A tyrosine, with a second tyrosine one helical turn away, marks the site on the Fusobacterium adhesion protein FadA examined here. The surrounding helical surface mixes small and aliphatic side chains with polar groups and lysines. The binder was a nanobody (VHH) of 122 residues, with binding loops CDR1, CDR2 and CDR3.

Target sequence: MKKVLVVLFATLLVSQVYASQDITAEFQDLDAQYQQLVNEENARFEEEKVNCQLAEQKIVQLNEAIATVKEKIANASIERENRYFKDDFDALTKKYKEYLGKLEQSLAVNEGIVSDFQKISAVRGNQN

Starting nanobody: DVQLVESGGGSVQAGGSLRLSCAASGRTGFLHTLAWFRQAPGKEREFVVAIDNLLDSTSYADSVKGRFTISVDNAKDTVYLQMNSLKPEDTAVYYCAADLKLTSDPESLAYWGLGTQVTVSS

Computed backbone of the complex, before any changes:
């Protein structure tokens, strides 16, 4: 009687240890997958942060370029009526205005990149 | 002071492909214009391609259109030239060039690399 009870008790204990090890291993695998996903999310955020910094640098350069091109347009228009090459200066002014339009489009794109990142950054800051 | 270093040159058979890289270092400002030039022995240096890094717009020499592609990795300060369908006529030293200023004359770019040899055999 007592010997049979001791054997059953020991068999029951061994079974619970194996079941506990199986659950622990499964949890460790899930925890590893979770941590990998967190790491990938953080890596993507850092990529977008770098992209935002590059866009901010480009915005500075675009504003300087826009100012330069506007000055060229103004200078090409000075004394237009009195110029020997009036038609050539008019053609050049048209080309400057087309380039200015492209600069303004690029500026809007880069301002959008910065604005979009600011929204993402604000959400992550609110979690802290 | 900007330093430009080309790499990826070598020998390839006609119809093959090569990818050139140009790494910029020592930069103190934004590179507005990035370009590739080439010079074959006994010939003048010729324009291959340029990119306006403010507009992300490209201009190719007619001799390379549809075969060559310029790209920029701004995070790495590196410009690439993918060269496909290579011909013996593409044999040259390829130079990377760049400028911190807007320029309408790609021959007057301020910074030049030392070049990388590309040889295309028949």
């Amino acid at each position: 009687m007592k010997k049979v009870l001791v054997v059953l008790f020991a068999t029951l204990l061994v079974s619970q240890v194996y079941a506990s090890q199986d659950i622990t291993a499964e949890f460790q695998d899930l925890d590893a997958q979770y941590q990998q996903l967190v790491n990938e999310e953080n890596a993507r955020f850092e990529e977008e942060k770098v992209n935002c910094q590059l866009a901010e640098q480009k915005i500075v350069q675009l504003n300087e370029a826009i100012a330069t091109v506007k000055e060229k347009i103004a200078n090409a228009s000075i004394e237009r009526e009195n110029r020997y090459f009036k038609d050539d200066f008019d053609a050049l002014t048209k080309k400057y205005k087309e380039y200015l339009g492209k600069l303004e489009q690029s500026l809007a794109v880069n301002e959008g990149i910065v604005s979009d990142f600011q929204k993402i950054s604000a959400v992550r800051g609110n979690q802290n | 002071d900007v330093q430009l270093v080309e790499s990826g040159g070598g020998s390839v058979q006609a119809g093959g492909s090569l990818r050139l890289s140009c790494a910029a270092s020592g930069r103190t400002g934004f590179l507005h214009t990035l370009a590739w030039f080439r010079q074959a022995p006994g010939k003048e240096r010729e324009f291959v391609v340029a990119i306006d890094n403010l507009l992300d717009s490209t201009s190719y020499a007619d001799s390379v259109k549809g075969r060559f592609t310029i790209s920029v990795d701004n995070a790495k300060d590196t410009v690439y030239l993918q060269m496909n369908s290579l011909k013996p006529e593409d044999t040259a030293v390829y130079y990377c060039a760049a400028d911190l200023k807007l320029t309408s004359d790609p021959e007057s770019l301020a910074y030049w690399g030392l070049g990388t040899q590309v040889t295309v055999s028949s």

All structures and outcomes below are unverified predictions from a structural model, not measurements. Each design was made from the best so far, called the parent, and compared with it. Residues are numbered sequentially along each chain, not by an antibody scheme.

## Design 1: T33N

The first edit was T33N, in CDR1 of the starting nanobody, which could not be placed reliably on the target. Binding was evaluated for this edit, which was predicted to help greatly, and the design became the parent. N33 made no consistent contact with FadA, so contacts do not explain the gain; it may have acted through the shape of the loops.

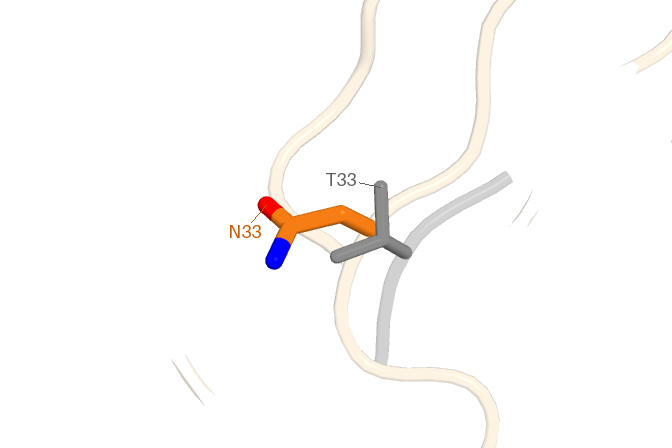
T33N, with the old side chain in gray and the new in orange; target residues, blue in the close-ups, are too distant to appear here. Each close-up shows one of several predicted models, with close polar atoms joined by dashes; the discussion ignores those that don't recur across predictions.

## Design 2: D56F

Binder D56, in CDR2, formed a salt bridge with target K58. Following D56F, the nanobody was predicted to bind far more weakly. No dependable binding position emerged, probably because an uncharged ring cannot replace a carboxylate as the lysine's partner.

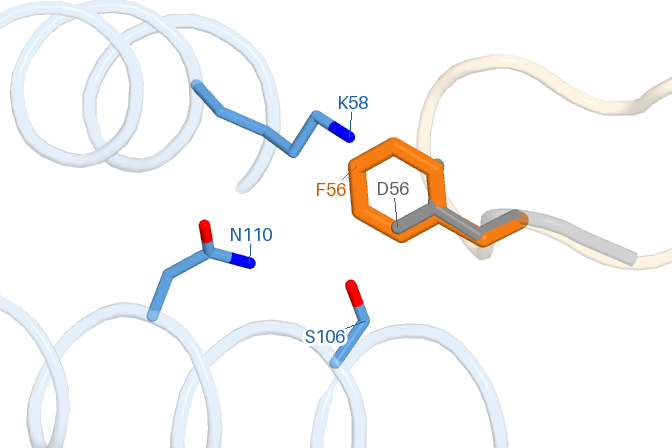
D56F, laid onto the parent's pose, with target K58, S106 and N110.

## Design 3: T103L

T103L altered a CDR3 residue that had no lasting contact with the target. Given this edit, the binder was expected to bind better, and it was carried forward. The new leucine lay against target Y96 and Y99, while neighbouring binder L102 gained contact with target T68. Longer and less polar than threonine, leucine probably suited the tyrosine rings better.

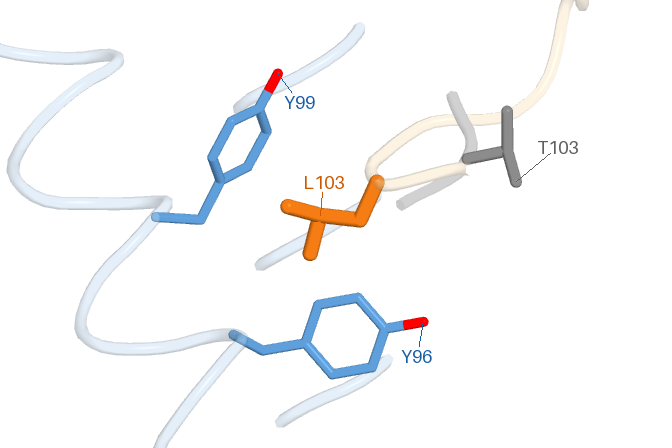
T103L beside target Y96 and Y99.

## Design 4: L54K

Binder L54, in CDR2, nestled against target Q61, L62 and L103, and its backbone hydrogen-bonded to target S106. When L54K was evaluated, it was predicted to hurt binding badly. The model could no longer settle on an arrangement, plausibly because a charged amine is costly to bury among leucines.

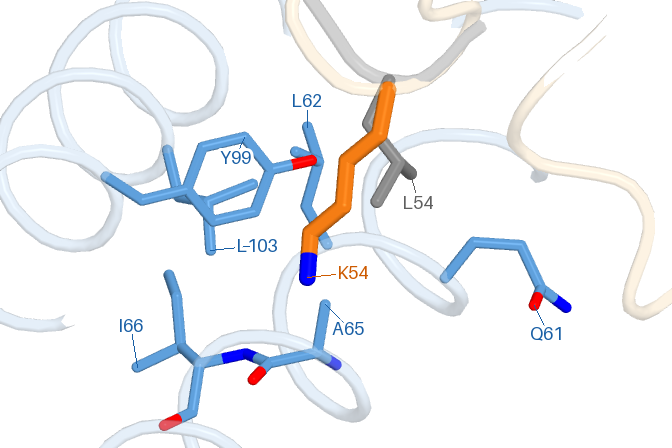
L54K, laid onto the parent's pose, with target Q61, L62, A65, I66, Y99 and L103.

## Design 5: D52N

D52N exchanged an acid for its amide in CDR2, where the aspartate rested against target Y99 and hydrogen-bonded to it. Following the edit, computed binding was much weaker. N52 kept the hydrogen bond but lost the packing. Since the side chains are almost the same size, charge may have mattered: a carboxylate generally accepts a stronger hydrogen bond from tyrosine than an amide does.

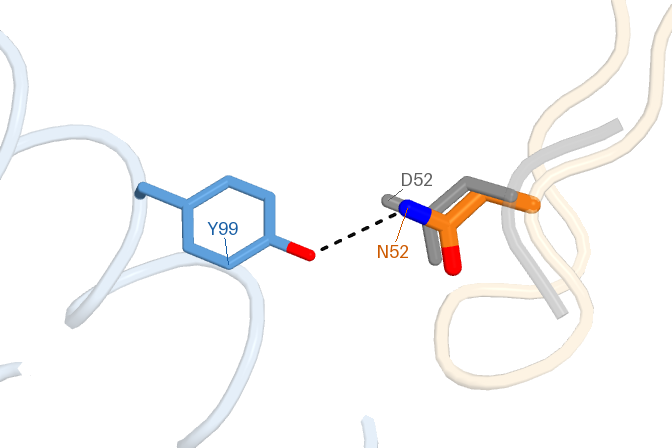
D52N beside target Y99.

## Design 6: F30S

Binder F30, in CDR1, leaned on target Q61. With F30S, the nanobody was expected to bind far worse. The serine had no stable contact, although the backbone of binder G29 gained a hydrogen bond to Q61. In CDR3, L102 lost target T68 and L103 lost target Y99, suggesting that the phenyl ring had helped to seat the whole nanobody.

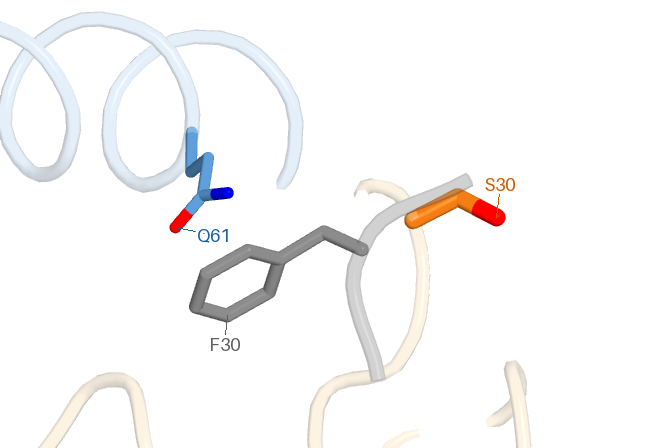
F30S beside target Q61.

## Design 7: F30I

F30I replaced the same ring on target Q61 with a branched aliphatic group. The evaluation predicted that this hurt binding severely. Yet I30 touched target Q57, K58 and Q61, and its backbone hydrogen-bonded to Q61. These contacts do not account for the loss, although phenylalanine's flat shape may have fitted better.

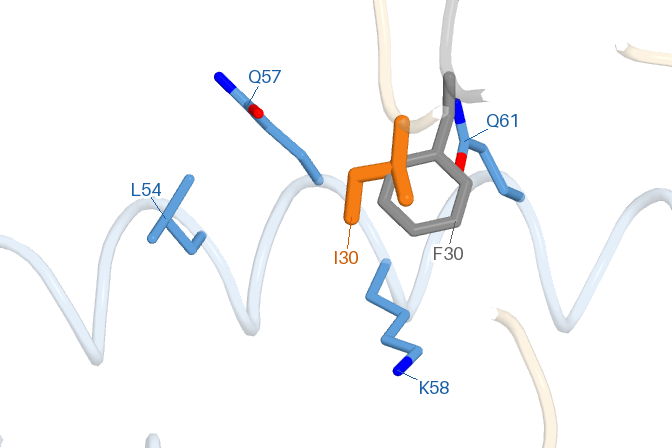
F30I, with the old binder laid onto the new pose, beside target L54, Q57, K58 and Q61.

## Design 8: F30W

F30W enlarged the aromatic group that met target Q61. After this edit, the binder was predicted to hold the target much more weakly. W30 lay against target E64 instead, about a turn along the helix. Together, the variants at this position suggested a need for phenylalanine's particular size and shape, beyond hydrophobicity or aromaticity alone.

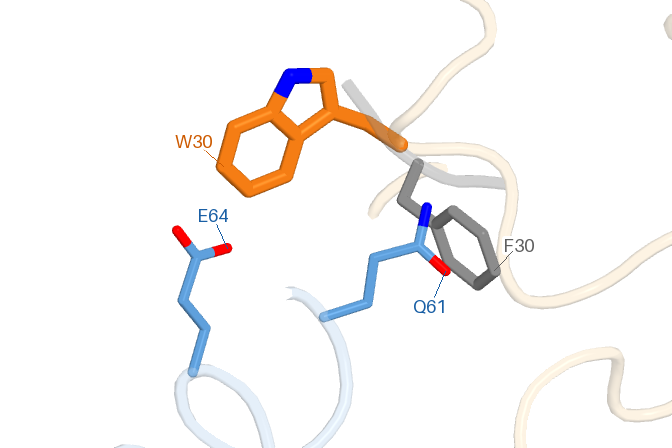
F30W beside target Q61 and E64.

## Design 9: D52F

Given D52F, at the CDR2 aspartate that touched and hydrogen-bonded to target Y99, the nanobody was expected to bind far worse. Its placement became uncertain. Although aromatic rings can stack on tyrosine, this position apparently called for a compact hydrogen-bond acceptor.

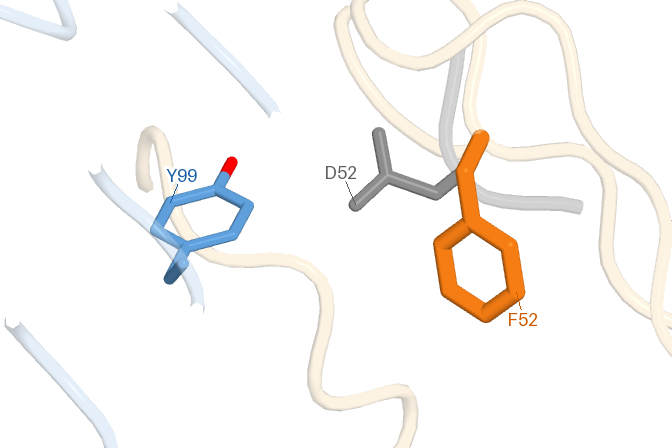
D52F with target Y99.

## Design 10: N53E

Binder N53, in CDR2, hydrogen-bonded to target K58 through its backbone. Binding was evaluated for N53E, which was computed to do substantial harm. The backbone bond survived, but the nanobody shifted, separating its L102 from target T68 and its L103 from target Y99. No salt bridge formed with K58, and the asparagine may have been needed to shape the loop.

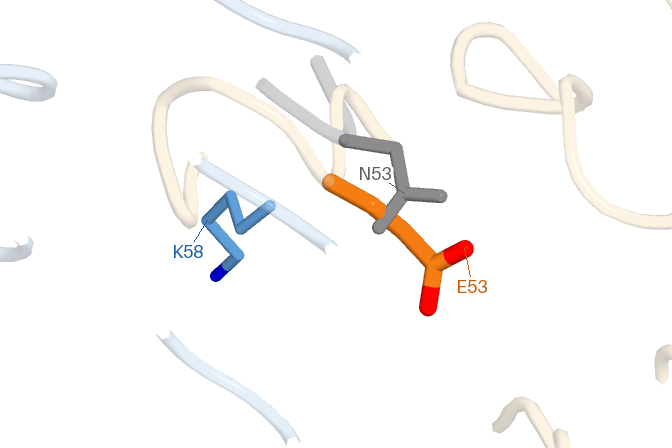
N53E beside target K58.

## Design 11: D56R

D56R reversed the charge of the CDR2 residue paired with target K58. Following this edit, predicted binding fell sharply. The model found no convincing complex, consistent with loss of the salt bridge, perhaps compounded by repulsion between arginine and lysine.

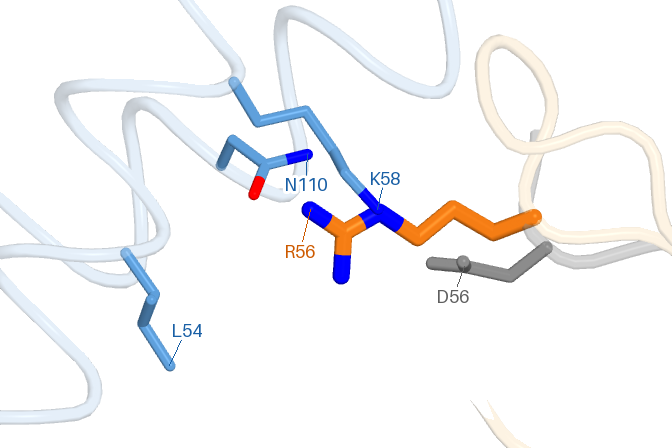
D56R, laid onto the parent's pose, with target L54, K58 and N110.

## Design 12: L54T and D56T

L54T and D56T both fell in CDR2. The leucine had contacted target Q61, L62, L103 and S106, and the aspartate had paired with target K58. With both edits, the binder was expected to bind much worse. It could not be positioned reliably. Reduced nonpolar bulk and the lost charge were both plausible causes, and their effects could not be separated.

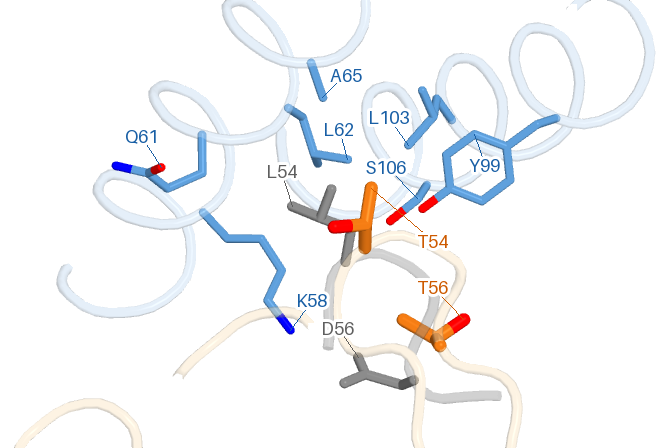
L54T and D56T, laid onto the parent's pose, with target residues including K58, Q61, L62, L103 and S106.

## Design 13: L55V and A110D

L55V shortened a CDR2 side chain lying against target Y99, K102 and L103, while A110D altered a CDR3 residue with no persistent target contact. The pair was predicted to help binding, and both edits passed into the new parent. V55 kept the leucine's partners, and D110 made no regular contact. Binder F30 now also reached target K58, and framework A75 met target L54. The smaller valine may have allowed closer seating, but an indirect effect of D110 could not be excluded.

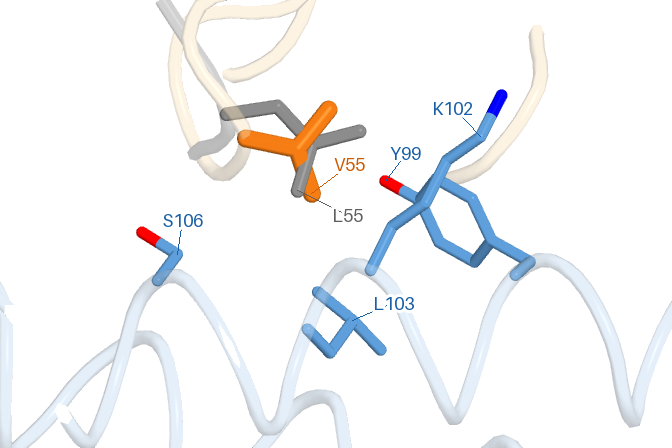
L55V beside target Y99, K102, L103 and S106.

## Design 14: L54Y

L54Y put an aromatic ring where the binder's leucine met target Q61, L62 and L103. Following the edit, modelled binding was weaker. Y54 kept target L103 and the backbone bond to S106, but traded Q61 and L62 for A65. Binder H32 gained a hydrogen bond to target Y99, while binder L103 lost touch with that residue. The ring seemed to be accommodated only at the expense of the surrounding fit.

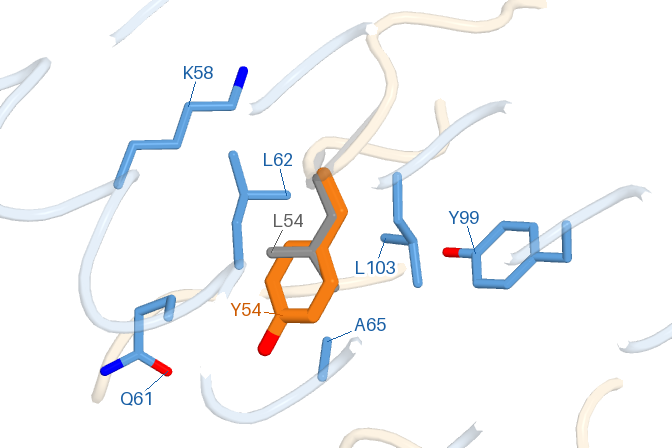
L54Y among target K58, Q61, L62, A65, Y99 and L103.

## Design 15: V55L and L103P

V55L restored leucine against target Y99, K102 and L103, and L103P replaced the CDR3 residue covering target Y96 and Y99. Given these edits, the nanobody was expected to bind far worse. L55 kept the valine's partners, but P103 made no sustained contact, and binder A75 left target L54. Uncovering the tyrosines was a likely contributor, though neither edit was tested alone on this parent.

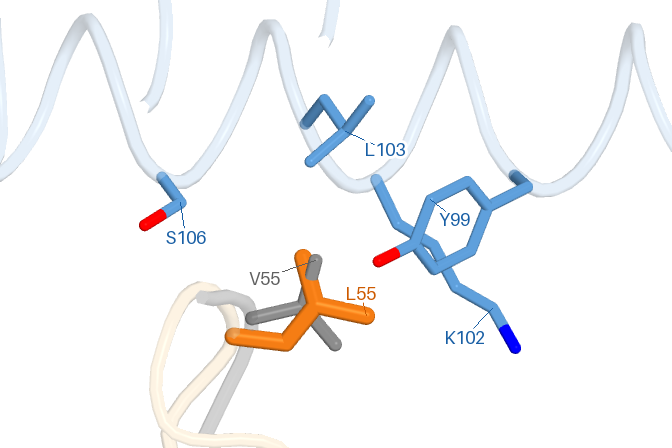
V55L beside target Y99, K102, L103 and S106.

## Design 16: D52E

D52E kept the charge but lengthened the CDR2 side chain hydrogen-bonded to target Y99. On evaluation, it was predicted to hurt binding. E52 only grazed Y99, without the hydrogen bond, and binder F30 lost target K58. The loss was smaller than those for asparagine or phenylalanine on the earlier parent, suggesting that the charge was useful but needed aspartate's short reach.

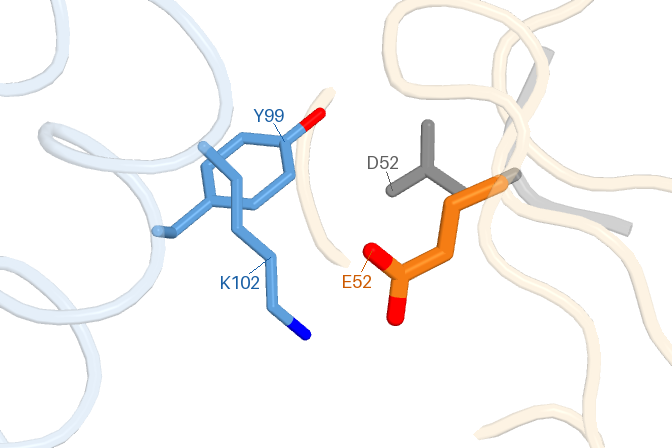
D52E beside target Y99 and K102.

## Design 17: N53P and D56K

N53P and D56K changed CDR2 residues that engaged target K58, through a backbone hydrogen bond and a salt bridge respectively. Following these edits, the nanobody was computed to bind far more weakly. No trustworthy placement remained. Proline may have distorted the loop and lysine may have repelled K58; either could have sufficed.

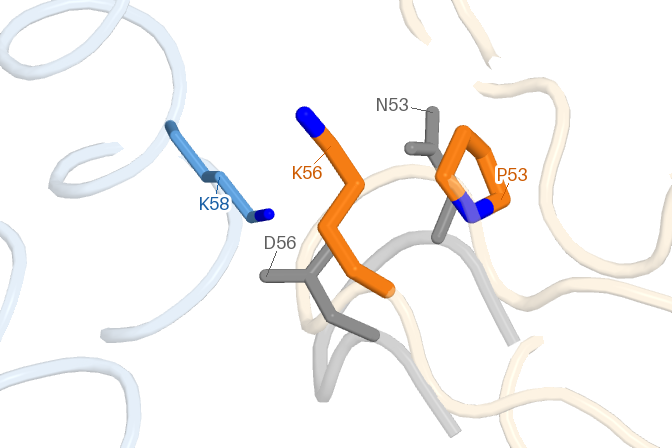
D56K and N53P, laid onto the parent's pose, with target K58.

## Design 18: V55L and L103T

V55L and L103T returned two binder positions to their starting residues. The valine had touched target Y99, K102 and L103, and the leucine target Y96 and Y99. With both reversed, the binder was expected to bind much worse. L55 retained its partners, whereas T103 had no steady hold on the target. This agreed with design 3, which isolated the benefit of leucine at 103, although V55L may also have contributed.

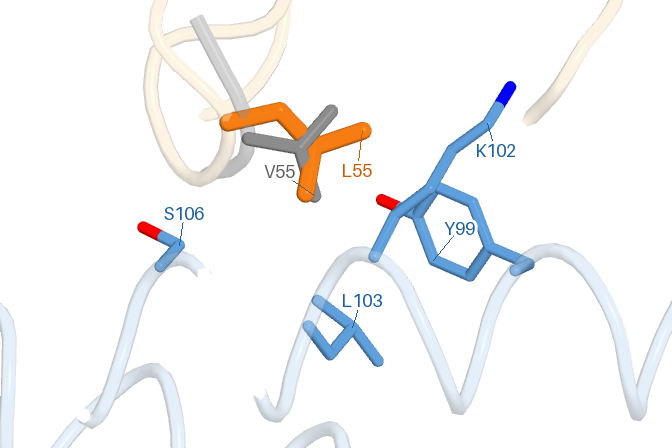
V55L with target Y99, K102, L103 and S106.

## What the site favors

The best design overall was design 13, carrying T33N, L55V, T103L and A110D. It was predicted to bind far better than the starting nanobody, with moderate confidence in the modelled interface.

Final nanobody: DVQLVESGGGSVQAGGSLRLSCAASGRTGFLHNLAWFRQAPGKEREFVVAIDNLVDSTSYADSVKGRFTISVDNAKDTVYLQMNSLKPEDTAVYYCAADLKLLSDPESLDYWGLGTQVTVSS

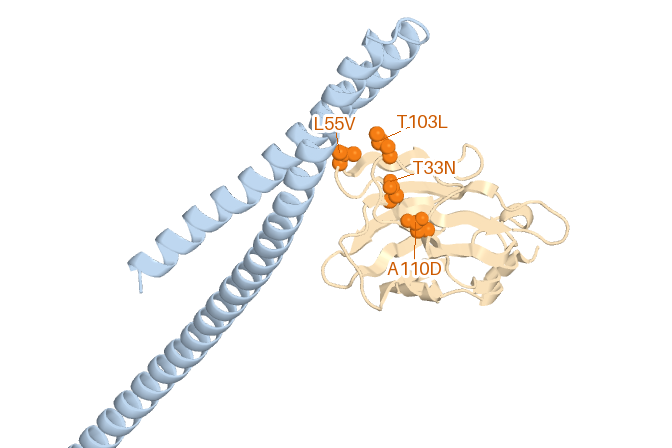
The final complex, with FadA in pale blue, the nanobody in pale orange and side chains that differ from the start as orange spheres.

The predictions favored an interface centred on CDR2, with short acids flanking a nonpolar pair. Binder D52 hydrogen-bonded to target Y99, and D56 paired with target K58, which also met the backbone of N53. Between the acids, leucine at 54 fitted against target Q61, L62 and L103, with its backbone bonded to S106, while a compact aliphatic residue at 55 covered target Y99, K102 and L103.

The other loops supported this core. The predictions favored phenylalanine at binder position 30, against target K58 and Q61, and leucine at 103, against target Y96 and Y99. Binder L102, on target A65 and T68, and A75, on target L54, completed the interface but were never varied. Asparagine was favored at 33 despite lacking a steady contact, whereas V55 and D110 were supported only as a pair.

The predictions argued against removing or reversing the charge at binder position 56, neutralizing or lengthening the acid at 52, and placing glutamate at 53 or lysine or tyrosine at 54. They also disfavored smaller or larger replacements for F30 and a short side chain at 103. Overall, they favored closely sized nonpolar groups against the helices, with aspartates placed to meet target K58 and Y99.